Nanobody recognition of a DUF86 domain-containing protein

The target is a DUF86 domain-containing protein from the Bacteroidota/Chlorobiota group. Its site comprises two helical stretches and the loop between them.

Target sequence: MGKTVRFFLEHMLDQTGYLIEASRGMTKADFLADRTLRLAFERSLEIIGEAVAKIDDDFKAAHPDIPWRKMRGMRNVVAHVYWEVDHDILWHVVQHDVPVLHEQLKAVLASL

Starting nanobody: EVQLVESGGGLVQAGGSLRLSCVASGIEIDDGIVAWYRQPPGNERDWVATILRGFIKYADSVKGRFTVSRDNAKNTLYLQMNSLEPEDTATYYCWDVLGNIWGQGTLVTVSS

Predicted starting complex, target first:
């Protein structure tokens, strides 16, 4: 028996919540200096993208206001950052995209 | 669904200039992460520049010579290339990072 859409959405919500809390009050300089935290952030974005891949297309079509493409693409951000040795993009995504995605996930879960 | 179409490539003499365009459909350029890459003949793709909202970063090899801009009304990303050198000869691609969509590329040849 497979996992439910709720399971994957809750997993994604957990990851976005972690990213928000772990970066709270942090400066960009603190982030750039902490390799362990950067790796944790990279892994969290990968998990989000992997979870989206497990959600069926019918569910995604029923929720067109959710940026499924952006969430799925979180792992591409990691690949781009890793090869270019440029963590400014990772920082920007965590600061500007993740909080919006977190609220969108809460709303979808509440509608189930 | 998402498409990126590059244009503006051609043959130019060293020291010359070209402006490349990347026209997007299926996404809004100002809401994503878009990058310019280039592939010299017989070599791997090299990163050129990335734009994320108002954040722009350039590879050291092109900094000061290349400029990224965009026209949101036309959903188009531009790469202005000045002071071109034979080493800039390559097929230039735009890449939608979040969707992992590449354009078909536009060939730039810089003659000595």
């Amino acid at each position: 028996m497979g996992k439910t859409v709720r399971f994957f959405l809750e997993h994604m919500l957990d990851q976005t919540g972690y990213l928000i809390e772990a970066s709270r009050g942090m400066t960009k300089a603190d982030f750039l200096a902490d390799r362990t935290l950067r790796l944790a952030f990279e892994r969290s974005l990968e998990i989000i993208g992997e979870a989206v891949a497990k959600i069926d297309d019918d569910f995604k079509a029923a929720h067109p206001d959710i940026p499924w493409r952006k969430m799925r693409g979180m792992r591409n951000v990691v690949a781009h950052v890793y090869w270019e040795v440029d963590h400014d993009i990772l920082w920007h995504v965590v600061q500007h995209d993740v909080p919006v995605l977190h609220e969108q996930l809460k709303a979808v879960l509440a509608s189930l | 669904e998402v498409q990126l179409v590059e244009s503006g490539g051609g043959l130019v003499q060293a020291g010359g200039s070209l402006r490349l365009s990347c026209v997007a459909s299926g996404i809004e350029i100002d809401d994503g992460i878009v990058a310019w890459y280039r592939q010299p003949p017989g070599n791997e793709r090299d990163w050129v520049a990335t734009i994320l909202r108002g954040f722009i970063k350039y590879a050291d090899s092109v900094k000061g010579r290349f400029t990224v801009s965009r026209d949101n009304a036309k959903n188009t990303l531009y790469l202005q290339m000045n002071s071109l050198e034979p080493e800039d000869t390559a097929t230039y691609y735009c890449w939608d990072v979040l969707g992992n969509i590449w354009g078909q590329g536009t060939l730039v040849t810089v003659s000595s």

The target's first stretch carries basic Arg69 and Lys70, followed by Gly73, Met74, Asn76 and Val77. The loop presents His80 and Tyr82, and the second stretch includes Val85, Asp88, Ile89, His92 and Asp97. Numbering is sequential along each chain, and all substitutions are in the binder. Every structure and binding effect described here is a prediction, not a measurement.

Round 1 combines p.Lys57Arg in CDR2 with p.Leu98Val in CDR3. The lysine forms salt bridges with target Asp86 and Asp88, while the leucine rests on target Lys70 and Gly73 and hydrogen-bonds through its backbone to Asn76. Computed binding goes down, and the starting design remains the incumbent. The variant cannot be placed reliably, so the cause is unclear.

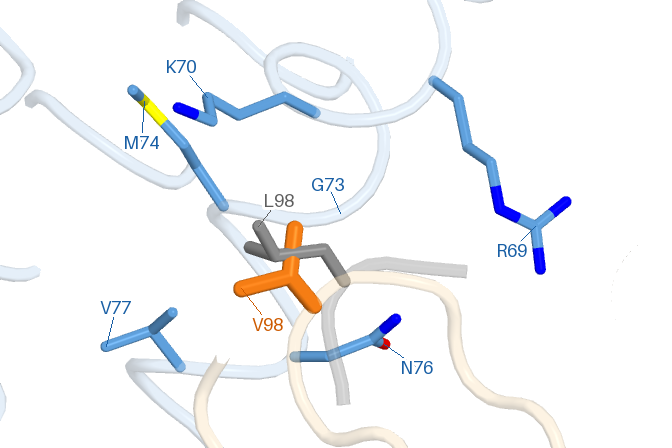
Binder p.Leu98Val near target Lys70, Gly73 and Asn76, with the old side chain gray, the new one orange and target residues blue. Dashes in these pictures mark polar contacts in a single prediction; the text counts only contacts that most of the models share.

Round 2 makes p.Gly99Glu and p.Asn100Lys in CDR3. Both original residues graze target Asn76, and the glycine also brushes Arg69. The pair is predicted to impair binding greatly. No dependable pose emerges, though losing glycine's flexibility may strain the loop.

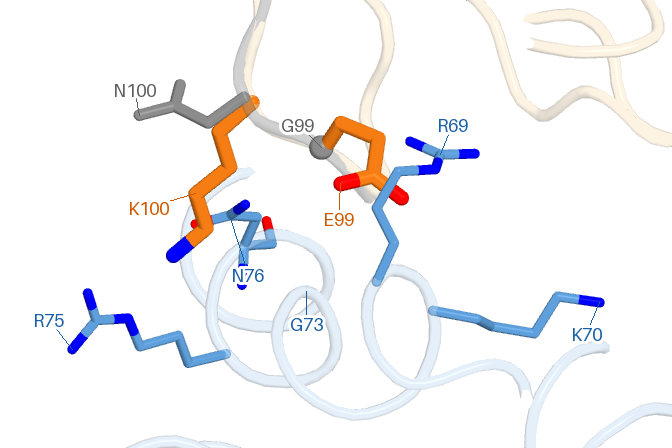
Binder p.Gly99Glu and p.Asn100Lys, overlaid on the incumbent's pose near target Arg69 and Asn76.

In round 3, p.Arg53Lys and p.Lys57Tyr alter two charged CDR2 residues: the arginine pairs with target Asp97, close to like-charged Lys70, and the lysine with Asp86 and Asp88. By the model, the variant is far less likely to bind. Its placement is uncertain, and neither substitution can be blamed alone.

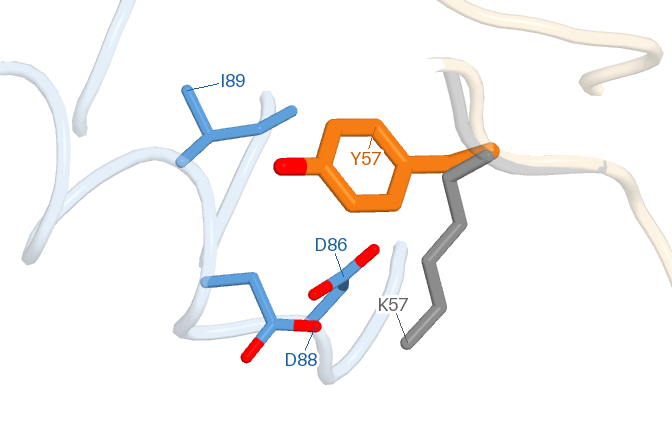
Binder p.Lys57Tyr, overlaid on the incumbent's pose near target Asp86, Asp88 and Ile89.

Round 4 tries p.Leu52Ile and p.Arg53Leu, replacing a leucine against target His92 and the arginine paired with Asp97. Computed binding falls steeply. There is no trustworthy structure, but leucine cannot form a salt bridge, which may contribute.

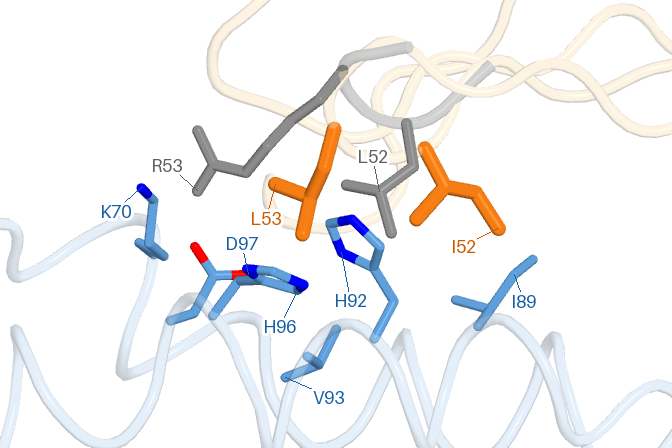
Binder p.Leu52Ile and p.Arg53Leu, overlaid on the incumbent's pose near target His92 and Asp97.

Round 5 brings p.Ile33Leu in CDR1 and p.Asn100Thr. The isoleucine only skims target Val77, Ile89 and Val93, as the asparagine does Asn76. These substitutions are predicted to impair binding, leaving the starting design in place. The geometry is too uncertain to explain why.

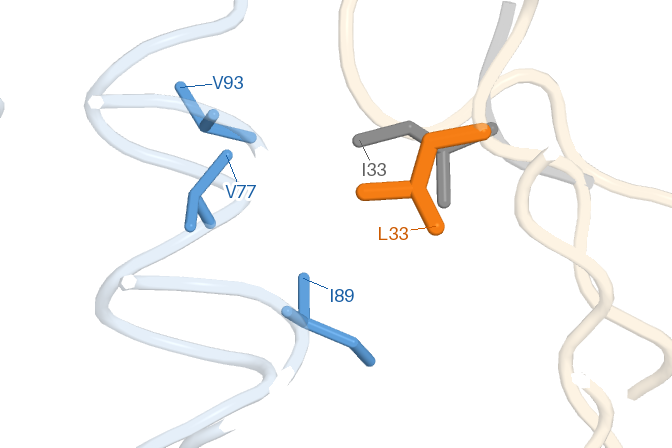
Binder p.Ile33Leu near target Val77, Ile89 and Val93.

Round 6 pairs p.Val97Ala with p.Leu98Trp. The valine lies against target Asn76 and Val77, the leucine against Lys70 and Gly73. Computed binding goes up sharply, and the variant becomes the incumbent. Both positions keep their backbone hydrogen bonds to target Asn76, and the tryptophan extends the leucine's footprint to target Met74, Val77, Val93 and Asp97. Because glycine has no side chain, target Gly73 plausibly leaves a hollow that a broad indole ring can cover. Alanine may make room for it, although the two effects cannot be separated.

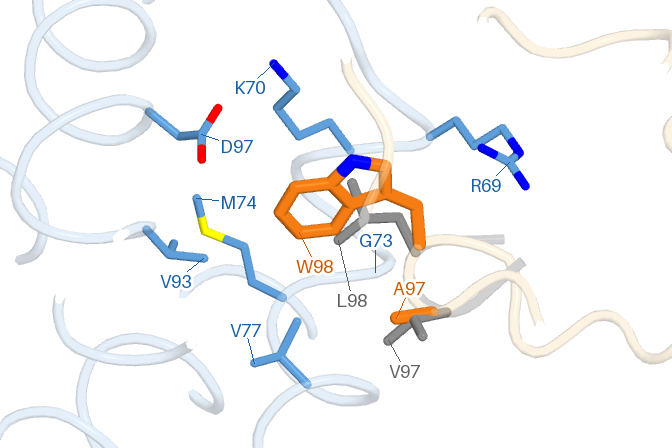
Binder p.Val97Ala and p.Leu98Trp near target Gly73, Met74, Val77 and Val93.

Round 7 applies p.Ile27Ser in CDR1 and p.Trp98Gln. The isoleucine leans on target Arg69, and the tryptophan covers the patch around Gly73. The model finds this variant much less likely to bind. Both new residues hydrogen-bond to target Arg69, but the binder shifts and loses its salt bridges to target Lys70 and Asp97. The added polar bonds seem a poor exchange for nonpolar burial and ion pairs.

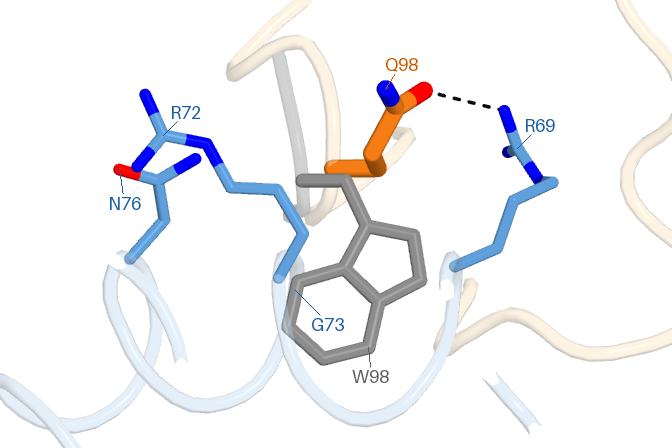
Binder p.Trp98Gln near target Arg69, Arg72 and Asn76, with the incumbent overlaid on the new pose.

In round 8, p.Arg53Lys and p.Trp98Arg replace the partner of target Asp97 and the ring over Gly73. A large drop in binding is predicted. No pose is reliable, though an arginine at binder position 98 could be repelled by target Arg69 and Lys70.

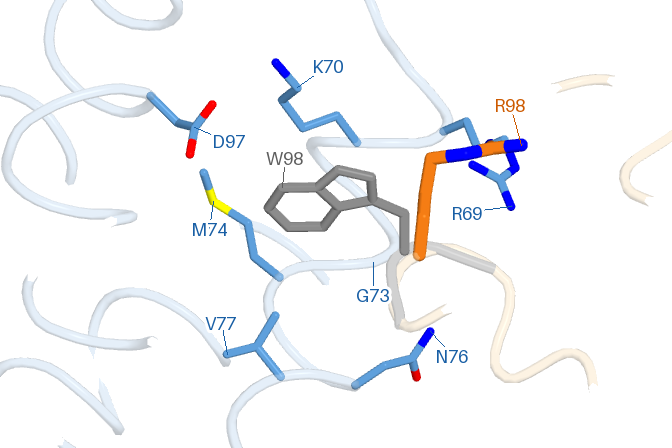
Binder p.Trp98Arg, overlaid on the incumbent's pose near target Arg69, Lys70 and Gly73.

Round 9 introduces p.Ile27Pro and p.Gly99Gln, where the isoleucine meets target Arg69 and the glycine hardly reaches it. Computed binding declines. Glutamine now lies against that arginine, but proline makes no lasting contact, and binder Trp98 loses its backbone bond to target Asn76. These losses may outweigh the gain.

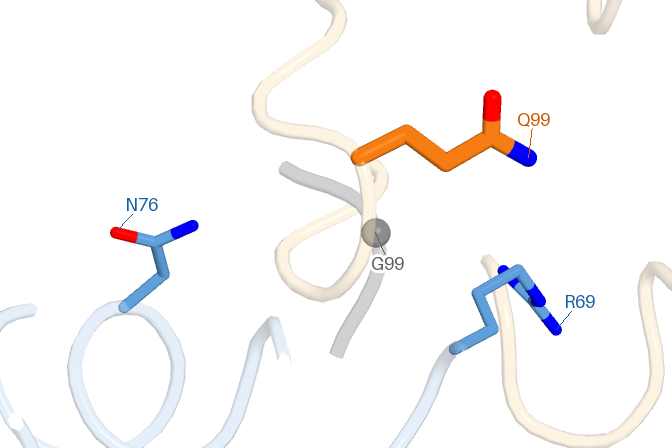
Binder p.Gly99Gln near target Arg69 and Asn76.

Round 10 tests p.Thr50Leu and p.Gly99Phe. In the incumbent, the CDR2 threonine touches target Ile89 and the glycine brushes Arg69 and Asn76. The variant is less likely to bind, by the model. Leucine settles on target His80 and phenylalanine on Arg69, which loses contact with binder Ile27. The extra bulk may merely displace existing packing.

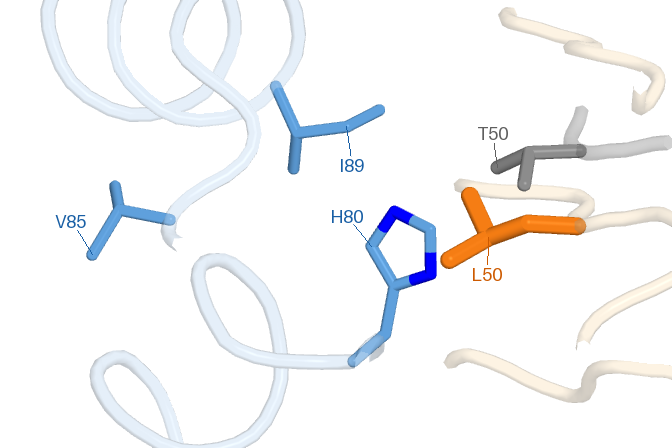
Binder p.Thr50Leu near target His80, Val85 and Ile89.

Round 11 alters CDR1 with p.Ile27Lys and p.Asp31Ser, at residues that respectively contact target Arg69 and form a salt bridge with Lys70. The pair is predicted to impair binding. Neither replacement holds a steady contact, the binder moves, and its Arg53 parts from target Asp97. A more positive loop probably suits this basic stretch less well.

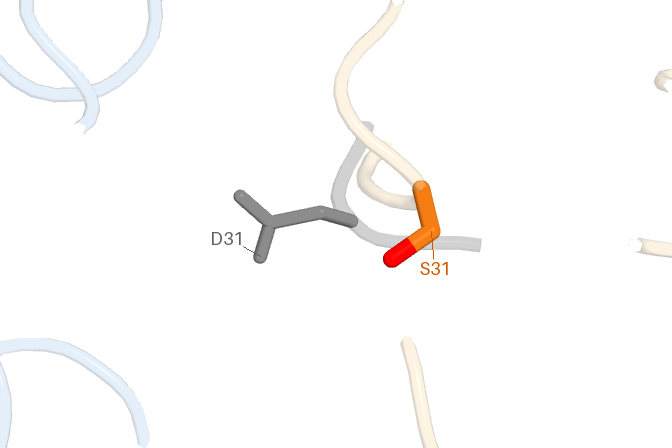
Binder p.Asp31Ser, with the incumbent overlaid on the new pose and no target residue near enough to draw.

Round 12 joins p.Leu52Thr to p.Trp98Glu. The leucine sits against target Ile89 and His92, and the tryptophan spans both helical stretches. Computed binding drops heavily, so the round 6 design stays. Threonine retains only target His92, glutamate keeps just Gly73 and the backbone bond to Asn76, and the salt bridge to target Asp97 disappears. Lost nonpolar coverage is a likely cause.

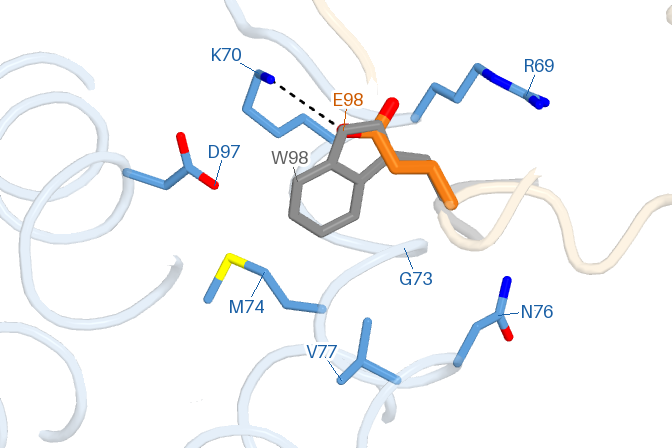
Binder p.Trp98Glu near target Gly73, Asn76 and Asp97.

Round 13 makes p.Gly32Ala in CDR1 and p.Phe55Leu in CDR2. The glycine has no stable partner, while the phenylalanine touches target Asp88, Ile89 and His92. The pair is predicted to improve binding, and both are carried forward. Leucine keeps the same neighbors, alanine grazes target Arg69, and binder Arg53 gains a hydrogen bond to target His92. That bond may help, but binder Trp98 loses its bond to target Asn76 and its contact with Asp97, so the explanation is incomplete.

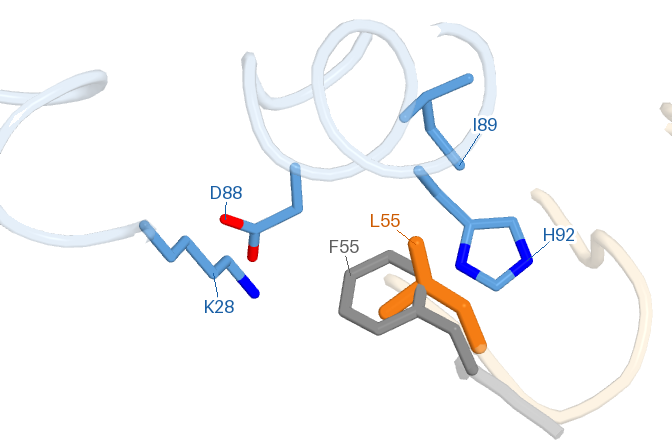
Binder p.Phe55Leu near target Asp88, Ile89 and His92.

Round 14 combines p.Ile33Met with p.Lys57Tyr. The isoleucine scarcely reaches target Val77, Ile89 and Val93, and the lysine lies along Asp86 and pairs with Asp88. By the model, the variant is far more likely to bind, and it becomes the incumbent. Methionine fits against target Val77 and Ile89, tyrosine covers Val85, Asp88 and Ile89, and binder framework residues Trp47 and Asp60 engage target Tyr82. Fuller nonpolar packing appears to outweigh the lost salt bridge. The same tyrosine accompanies a steep decline in round 3, suggesting that its companion substitution or the surrounding design matters.

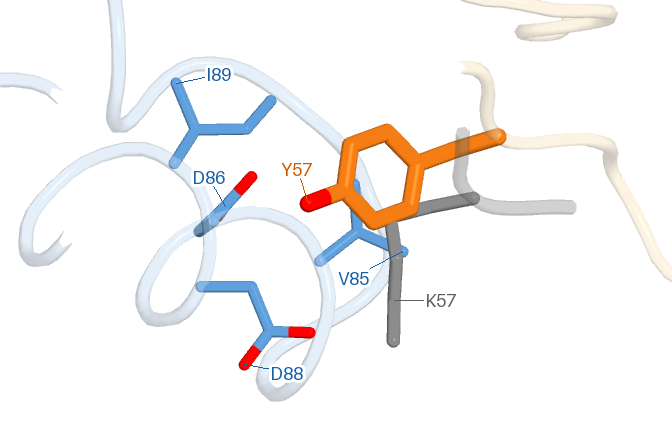
Binder p.Lys57Tyr near target Val85, Asp86, Asp88 and Ile89.

In round 15, p.Tyr57Trp and p.Gly99Tyr enlarge the ring on target Val85, Asp88 and Ile89 and the residue skimming Arg69. Computed binding goes down sharply. Tryptophan hydrogen-bonds to target Asp88 but leaves Val85. The new tyrosine meets target Arg69, which loses both binder Ile27 and its salt bridge with binder Asp96. Crowding around that arginine may again be costly.

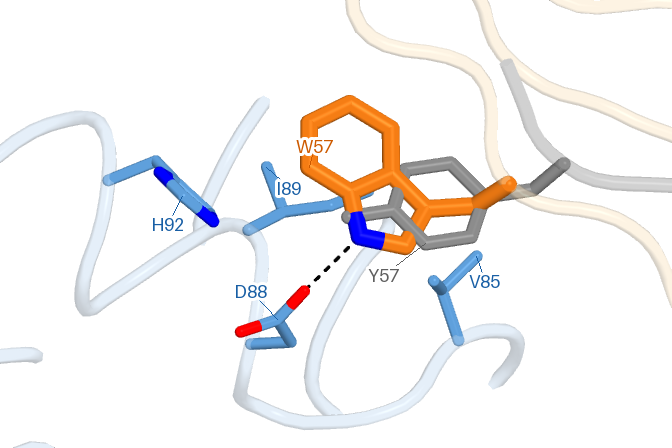
Binder p.Tyr57Trp near target Val85, Asp88 and Ile89.

Round 16 uses p.Thr50Gly and p.Tyr57Asp. The incumbent's threonine hydrogen-bonds to target His80, and its tyrosine covers Val85, Asp88 and Ile89. The substitutions are predicted to impair binding severely. Glycine has no steady contact, aspartate touches only target Val85, and binder Asp60 releases target Tyr82. Reduced packing and a negative charge near target Asp88 are plausible causes.

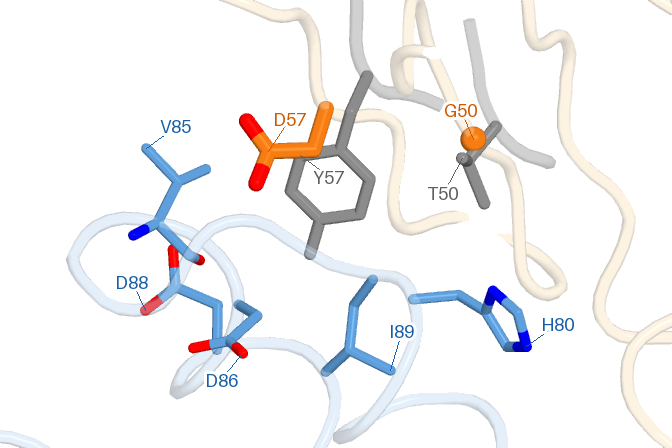
Binder p.Thr50Gly and p.Tyr57Asp near target His80, Val85 and Asp88.

The best design is that of round 14, carrying p.Gly32Ala, p.Ile33Met, p.Phe55Leu, p.Lys57Tyr, p.Val97Ala and p.Leu98Trp. Its interface is confidently modelled, and its computed binding is far above that of the start.

Final nanobody: EVQLVESGGGLVQAGGSLRLSCVASGIEIDDAMVAWYRQPPGNERDWVATILRGLIYYADSVKGRFTVSRDNAKNTLYLQMNSLEPEDTATYYCWDAWGNIWGQGTLVTVSS

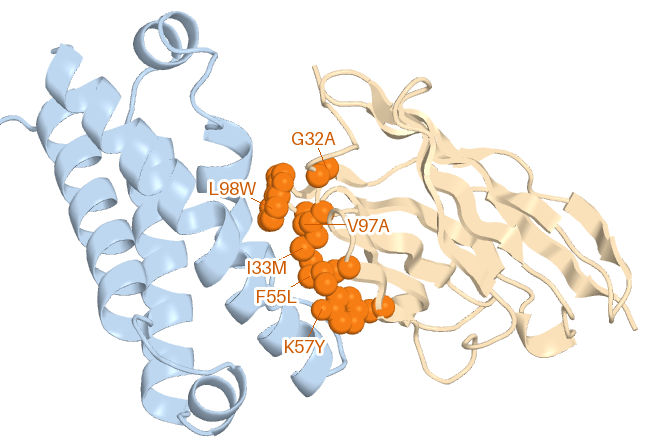
The final complex, with the target pale blue, the binder pale orange and side chains differing from the start as orange spheres.

Because substitutions come in pairs, preferences at single positions remain inferences. The predictions favor broad nonpolar coverage of the helices: binder Trp98, beside a small Ala97, over target Gly73, Met74 and Val77; a flexible binder Met33 against target Val77 and Ile89; and binder Tyr57 across target Val85, Asp88 and Ile89, with binder Leu55 on target His92. Around this core they favor complementary charges, with binder Asp31, Asp96 and Arg53 meeting target Lys70, Arg69 and Asp97 respectively, while binder Trp47, Thr50 and Asp60 hold the target's loop. They disfavor designs that put polar or charged residues at binder position 98, add a side chain at 99, place tryptophan or aspartate at 57, or give up binder Ile27, Thr50 or Arg53.